The target is a bacterial LSM domain-containing protein.

Target sequence: MQDSKSTYKKEYRNITIRTTDGSTLQGKVNIGIKERVSDIFTKTENPFIVLLDAEHRDGSGKVLFVNKRNIVWVEPGDQ

Starting nanobody: QVQLVESGGGLVQPGRSLRLSCAASGYTRRLYYAAWYRQAPGKQRELVASIEGEDNIKYADSVKGRFTISRDNGKNTVYLQMNSLKPEDTAVYYCNVGYGRYWGQGTQVTVSS

In silico complex, binder last:
């Protein structure tokens, strides 16, 4: 059973981010089921990503808007 | 949903070794940050060792050279190798992941003759 709105379902994917200041952030991104984490960086022009339920040195459980220009690398987590 | 379970504690003689394990069931992220804390009777909980990434490892001065923190992301498990144990190491040891977010219930380590 599918309707047109469910064709591009979103899911949460864990990622780990290293930032240019040497910090590490872990959290979730909301992406389409047929999409890859890399599409957030290669196929959109939004300068920020939305990192949900973040864990980092300064806290946990918050949403962070992370400037892509300050990201050194991203590691997708297991599903 | 996330449950941290410590194991490997027990009663040992001074100078012996123990290896603690902490299984992070339900934690679906890479174990990028993990730590061991301990609390002796009548004292505050204190950091024993922490590991963050590949190269940010910290130890309490009282355990440097004797204890080693490690992790296995494939097994979702954090370890503490405790060598040359002293009576002063007697405490309940707690595992922590997620930068203080998740804690185990602890495992008792007792070092006495």
């Amino acid at each position: 059973m599918q309707d047109s709105k469910s064709t591009y379902k979103k899911e949460y994917r864990n990622i780990t981010i290293r930032t240019t200041d040497g910090s590490t952030l872990q959290g979730k991104v909301n992406i389409g089921i047929k999409e890859r984490v890399s599409d957030i960086f290669t196929k959109t022009e939004n300068p920020f990503i939305v990192l949900l339920d973040a864990e980092h040195r300064d806290g946990s459980g918050k949403v962070l808007f992370v400037n892509k220009r300050n990201i050194v690398w991203v590691e997708p987590g297991d599903q | 949903q996330v449950q941290l379970v410590e194991s490997g504690g027990g009663l040992v003689q001074p100078g012996r070794s123990l290896r603690l394990s902490c299984a992070a069931s339900g934690y679906t992220r890479r174990l990028y940050y993990a730590a061991w804390y301990r609390q002796a009777p009548g004292k505050q909980r204190e950091l024993v060792a922490s590991i963050e990434g590949e190269d940010n490892i910290k130890y309490a001065d009282s355990v440097k050279g004797r204890f080693t923190i490690s992790r296995d992301n494939g097994k979702n498990t954090v370890y503490l190798q405790m060598n040359s144990l002293k009576p002063e190491d007697t405490a309940v040891y707690y595992c922590n992941v997620g930068y203080g977010r998740y804690w185990g219930q602890g495992t008792q380590v007792t070092v006495s003759s």

All structures and binding outcomes here are predictions, with no measurements behind them.

## Candidate 1: CDR3

The G98S/Y99N variant is a worse predicted binder than the starting design, which remains the incumbent. Binder S98 adds hydrogen bonds to target E55 and S60, while N99 trades tyrosine's packing against target E55, H56 and R57 for bonds to the target backbone. The polar gains may not repay the lost aromatic surface.

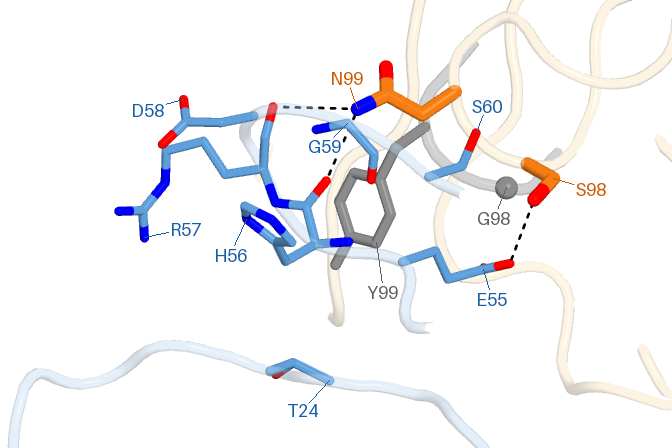
G98S/Y99N near target E55, H56, R57 and S60, with old side chains gray, new ones orange and target residues blue. Each close-up shows one of several predicted models, with close polar atoms joined by dashes; a bond that most other predictions lack is treated as absent in the text.

## Candidate 2: CDR1 and CDR3

Introducing R30N/Y32F/R101K decreases predicted affinity. Binder position 30 loses its salt bridge to target E75, F32 leaves target T16 and W73, and K101 pairs with target D53 but no longer E55. Weaker charge pairing is a plausible cause, though no substitution is tested alone.

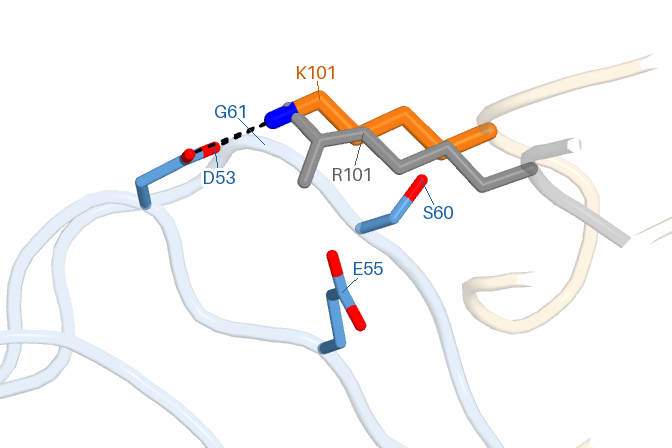
R101K beside target D53, E55 and S60.

## Candidate 3: CDR1 and CDR3

R29H/G98H/R101Y seems to hurt predicted binding badly. Binder R29 and R101 each pair with target D53 and E55 in the incumbent, and their largely neutral replacements would forfeit that attraction. The variant cannot be placed reliably, so this remains an inference.

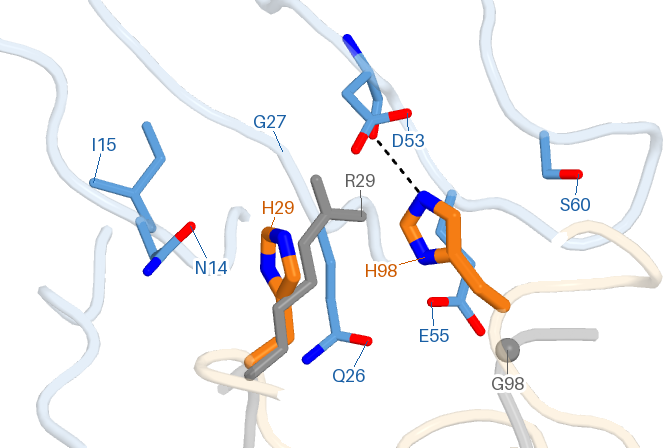
R29H/G98H near target N14, Q26, D53 and E55.

## Candidate 4: CDR1 and CDR3

With R30K/Y102S, the nanobody is expected to bind worse. Lysine retains the charge that binder R30 offers target E75, and binder Y102 only grazes target E55. These contacts do not explain the decline, and the new binding geometry is uncertain.

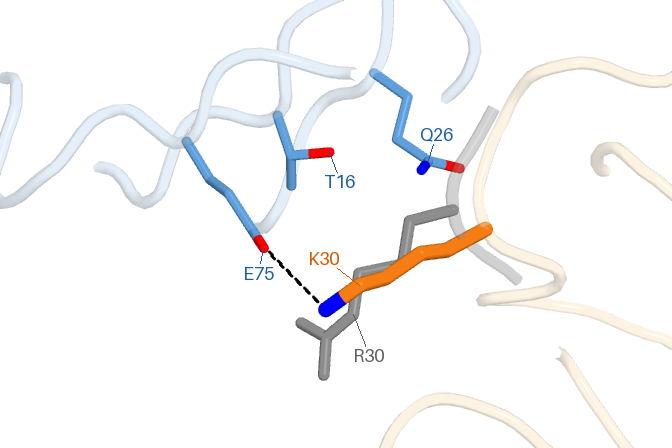
R30K near target T16, Q26 and E75.

## Candidate 5: CDR1

Calculations indicate that Y32I is roughly neutral toward complex formation. The binder's tyrosine lies against target T16, T24 and W73, whereas isoleucine meets T24 and Q26, apparently an even exchange. Binder R29 also loses its hydrogen bond to the target Q26 backbone. The starting design stays.

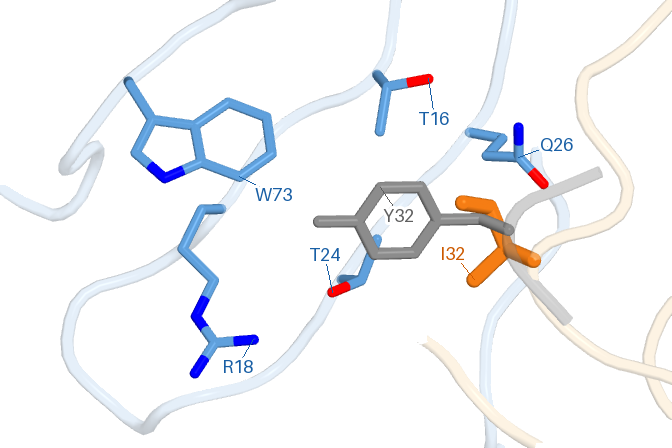
Y32I among target T16, T24, Q26 and W73.

## Candidate 6: CDR1

The R29Y/R30K variant is a better predicted binder and becomes the incumbent. Binder Y29 gives up arginine's salt bridges to target D53 and E55, but spreads over target N14, Q26, G27, K28 and E55 and hydrogen-bonds to both the backbone and side chain of D53. A broad ring with a polar tip seems to suit this site. Binder K30 preserves the salt bridge to target E75, and the backbone of binder T28 gains a hydrogen bond to target N14.

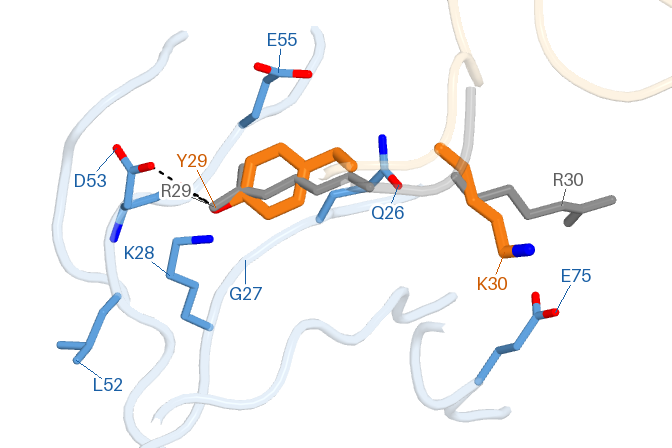
R29Y/R30K with target Q26, G27, K28, D53, E55 and E75.

## Candidate 7: CDR1

Introducing Y32I into this incumbent increases predicted affinity, and the substitution is kept. Binder position 32 exchanges packing and a hydrogen bond at target T24 for packing against target Q26. The same change was neutral in candidate 5, which suggests that binder residues 29 and 30 influence how isoleucine seats.

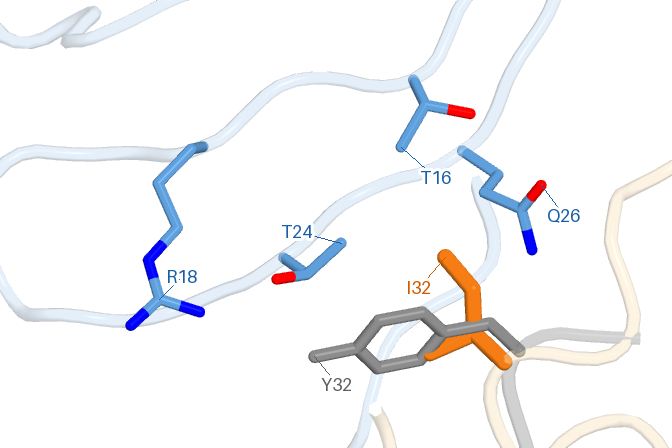
Y32I near target T16, T24 and Q26.

## Candidate 8: CDR1

Y29R appears to hurt modelled binding. Arginine recovers the salt bridges to target D53 and E55 but no longer packs against target N14 and K28, and the backbone bond from binder T28 to N14 disappears. This reversion isolates position 29, where tyrosine's fit seems to be worth more than complementary charge.

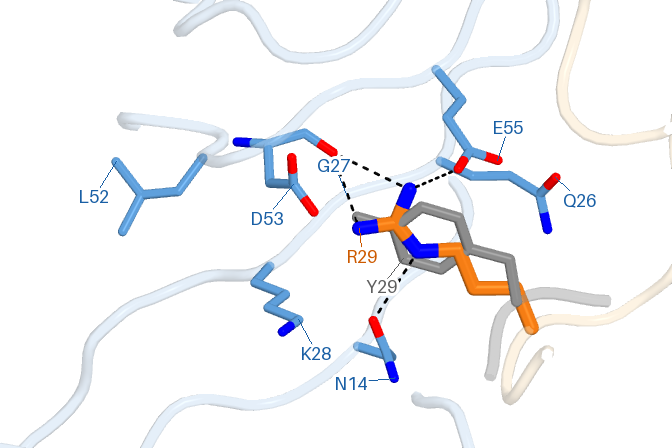
Y29R among target N14, K28, D53 and E55.

## Candidate 9: CDR1 and CDR2

With Y29A/E52D, the nanobody is expected to bind far worse. No dependable complex emerges, but alanine could hardly replace binder Y29's broad packing or its hydrogen bonds to target D53. Shortening binder E52 may also strain its salt bridge with target R57.

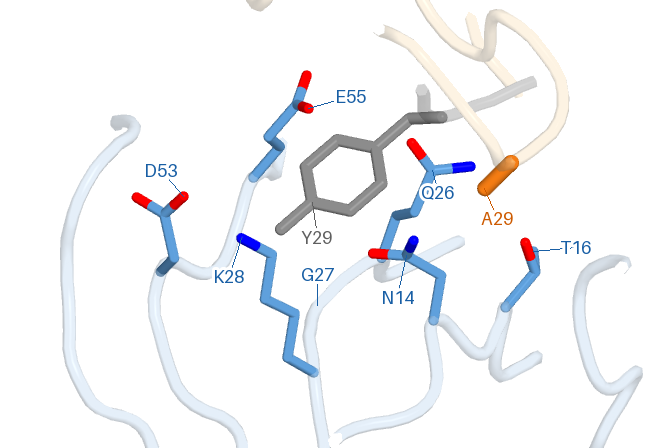
Y29A near target N14, Q26, G27 and D53.

## Candidate 10: CDR2 and CDR3

Calculations indicate that G53N/N56D/G100R favors complex formation, and all three substitutions pass into the incumbent. Binder N53 hydrogen-bonds to target T24, where glycine made no lasting contact, while binder D56 and R100 have no steady partners. Elsewhere, binder I32 extends its packing to target T16 and T24, and binder E54 forms a salt bridge with target R18. Better seating of CDR2 may explain the gain, but no single substitution can be credited.

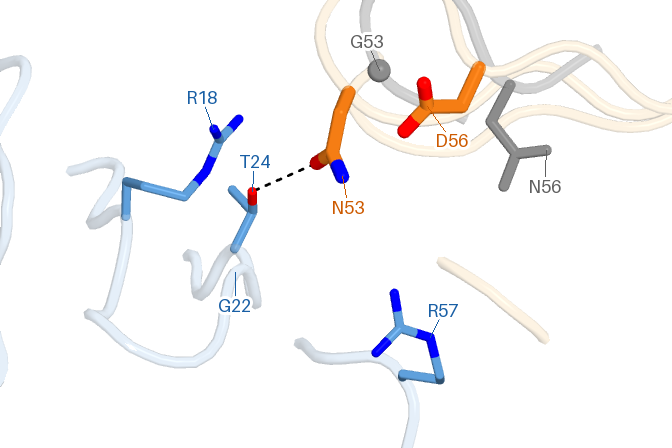
G53N/N56D with target R18, G22, T24 and R57.

## Candidate 11: CDR1

The I32Y variant is a far worse predicted binder than the incumbent. Tyrosine keeps contact with target T16 and T24 but swaps Q26 for W73. Although hydrogen bonds form elsewhere, binder T28 loses its backbone bond to target N14, and binder Y29 its bond to the target D53 backbone. The larger ring probably displaces the loop.

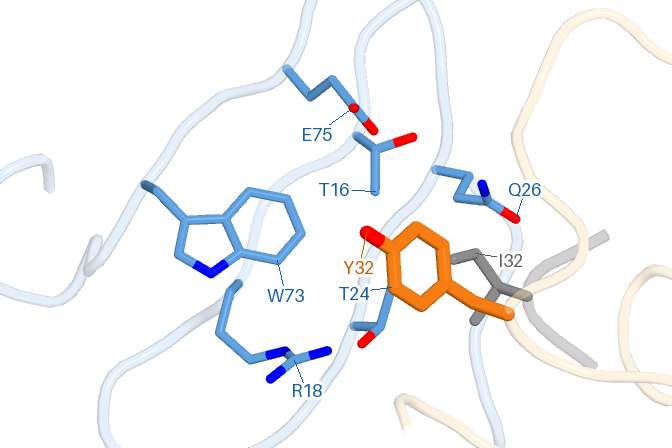
I32Y among target T16, T24, Q26 and W73.

## Candidate 12: All three loops

Introducing I32G/E54K/Y99G sharply decreases predicted affinity. The glycines scarcely reach the surfaces their predecessors covered, around target T24 and Q26 for position 32 and target H56 and R57 for position 99. Charge reversal at binder position 54 also removes the salt bridge to target R18. Each loss could contribute.

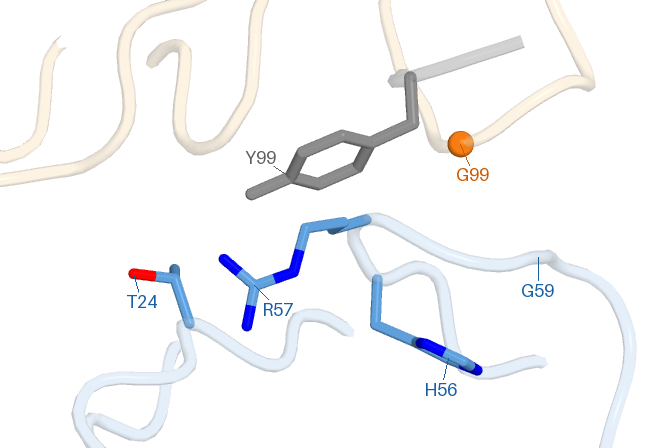
Y99G beside target H56, R57 and G59.

## Candidate 13: CDR1

I32T seems to hurt computed binding severely. Threonine still touches target T24 and hydrogen-bonds to Q26, but gives up packing against T16 and Q26. Binder Y29 loses its bonds to target D53, and binder T28 its backbone bond to target N14. Since both side chains are beta-branched, isoleucine's greater nonpolar surface is probably what steadies the loop.

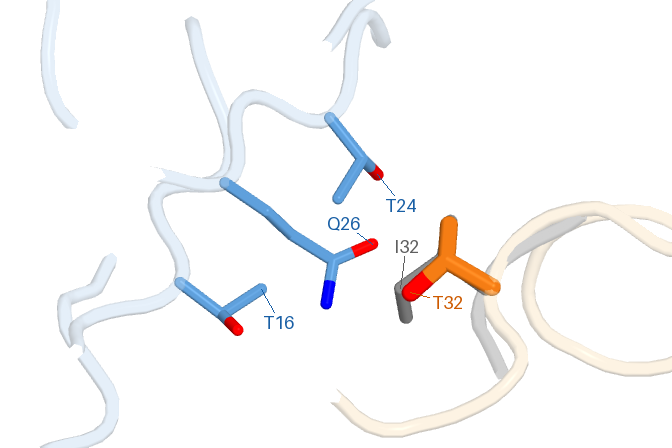
I32T beside target T16, T24 and Q26.

## Candidate 14: CDR2 and CDR3

With E54W/R101N, the nanobody is expected to bind much less well. Binder W54 rests against target W73 instead of pairing with target R18, and N101 abandons arginine's salt bridges to target D53 and E55. Binder R100 steps in to pair with D53, apparently without making up the deficit.

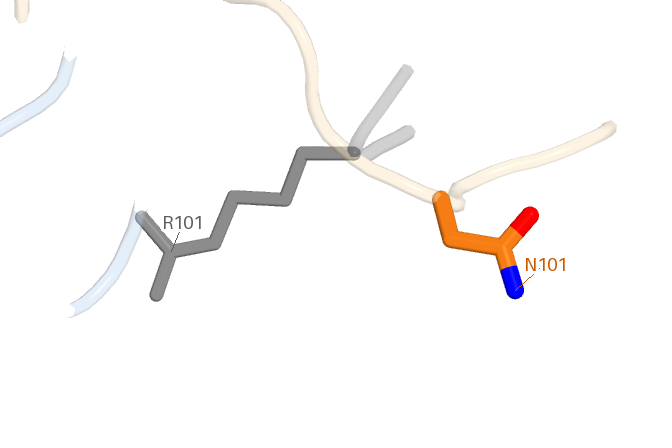
R101N, with the old binder overlaid on the new pose and no target residue near enough to draw.

## Candidate 15: CDR1 and CDR3

Calculations indicate that T28E/G98Q strongly disfavors complex formation. Binder E28 still hydrogen-bonds to target N14, but its backbone now bonds to target D78. Binder Q98 presses against target Q26 and E55, where glycine made little contact. Meanwhile binder Y27 releases target E55, and binder Y29 loses its bond to the target D53 backbone, suggesting that the added bulk disturbs established contacts.

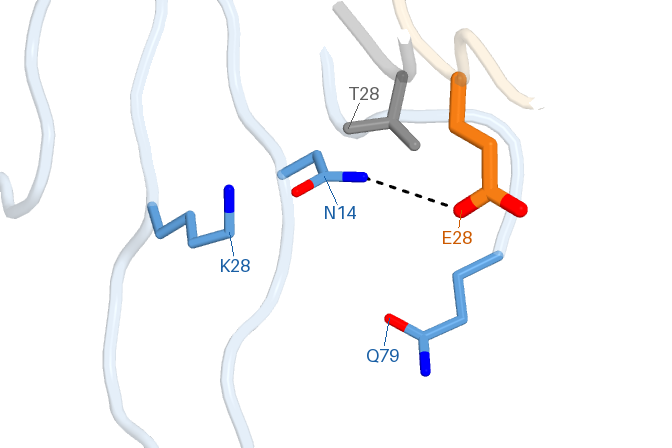
T28E near target N14, K28 and Q79.

## Candidate 16: CDR1 and CDR3

The K30Q/G98R variant is a much poorer predicted binder than the incumbent. Glutamine removes a positive charge beside target E75, and arginine may be crowded where binder G98 just brushes target E55. With no trustworthy placement of the variant, both explanations are tentative.

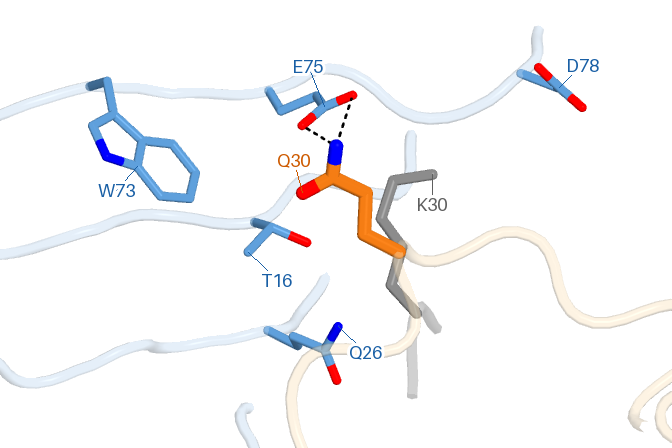
K30Q near target T16, Q26 and E75.

## Candidate 17: All three loops

Introducing T28I/N53T/Y99N greatly decreases predicted affinity. The new contacts are unresolved, but isoleucine lacks the hydroxyl that binder T28 offers target N14. Threonine may miss the bond from binder N53 to target T24, and asparagine has no ring to lay against target H56 and R57.

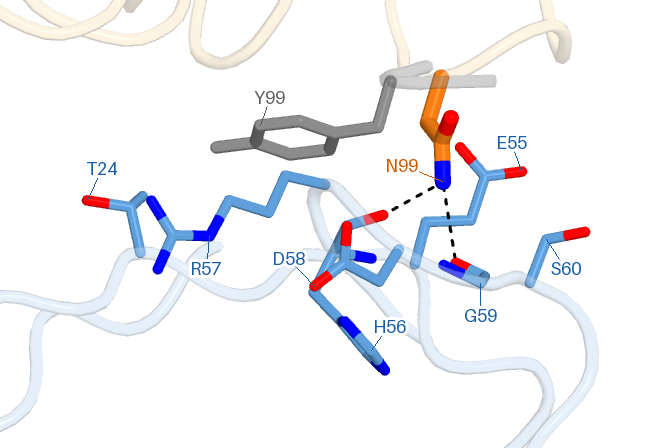
Y99N beside target E55, H56 and R57.

## Candidate 18: CDR1 and CDR2

Y29Q/I32S/N53W appears to hurt modelled binding heavily. It removes the binder's aromatic and aliphatic packing around target Q26 and puts a bulky ring where binder N53 bonds to target T24. The complex is too uncertain to apportion the damage.

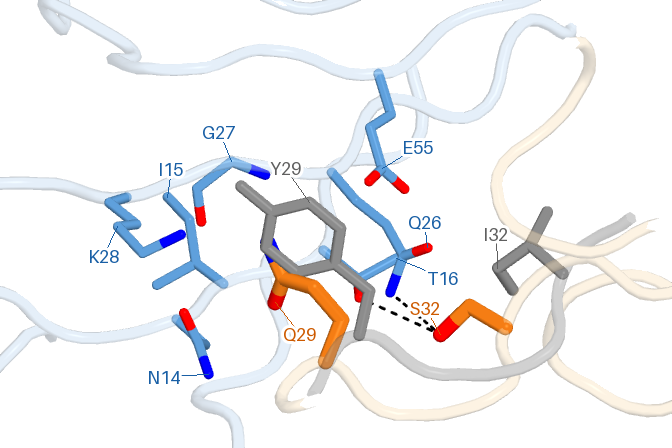
Y29Q/I32S near target N14, T16, Q26 and E55.

## What the predictions favor

The best design is candidate 10, which carries R29Y/R30K/Y32I/G53N/N56D/G100R. It is predicted to bind far better than the start, with a confidently modelled interface.

Final sequence: QVQLVESGGGLVQPGRSLRLSCAASGYTYKLIYAAWYRQAPGKQRELVASIENEDDIKYADSVKGRFTISRDNGKNTVYLQMNSLKPEDTAVYYCNVGYRRYWGQGTQVTVSS

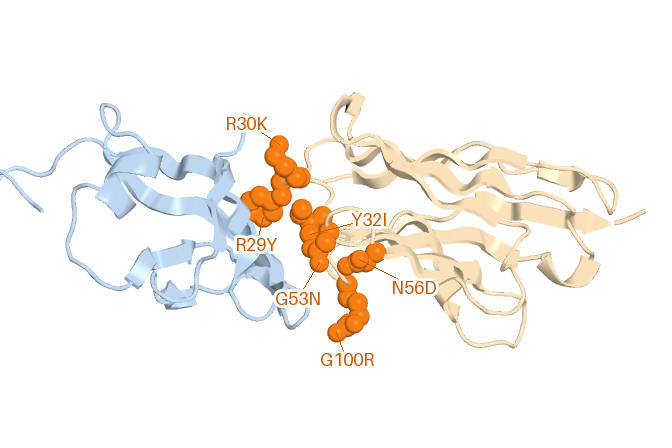
The final complex, with the target pale blue, the binder pale orange and side chains that differ from the start as orange spheres.

The predictions favor a CDR1 that fits closely against the target's strands. The clearest preferences are tyrosine at binder position 29, covering target N14, Q26, G27 and E55 while bonding to D53, and, in that setting, isoleucine at 32 against target T16, T24 and Q26. Binder Y27 and T28 add hydrogen bonds to target E55 and N14, and binder K30 lies beside target E75.

Evidence for the other loops comes from combined substitutions and is less direct. It points to binder glutamates at 52 and 54 facing target R57 and R18, asparagine at 53 for target T24, an aromatic ring at 99 over target H56 and R57, and arginine at 101 for target D53 and E55.

The predictions disfavor replacing the ring at binder position 29, placing tyrosine or a small polar residue at 32 and, less certainly, enlarging G98 or removing the salt bridges at 54 and 101. New polar contacts seem a poor bargain when they unseat CDR1.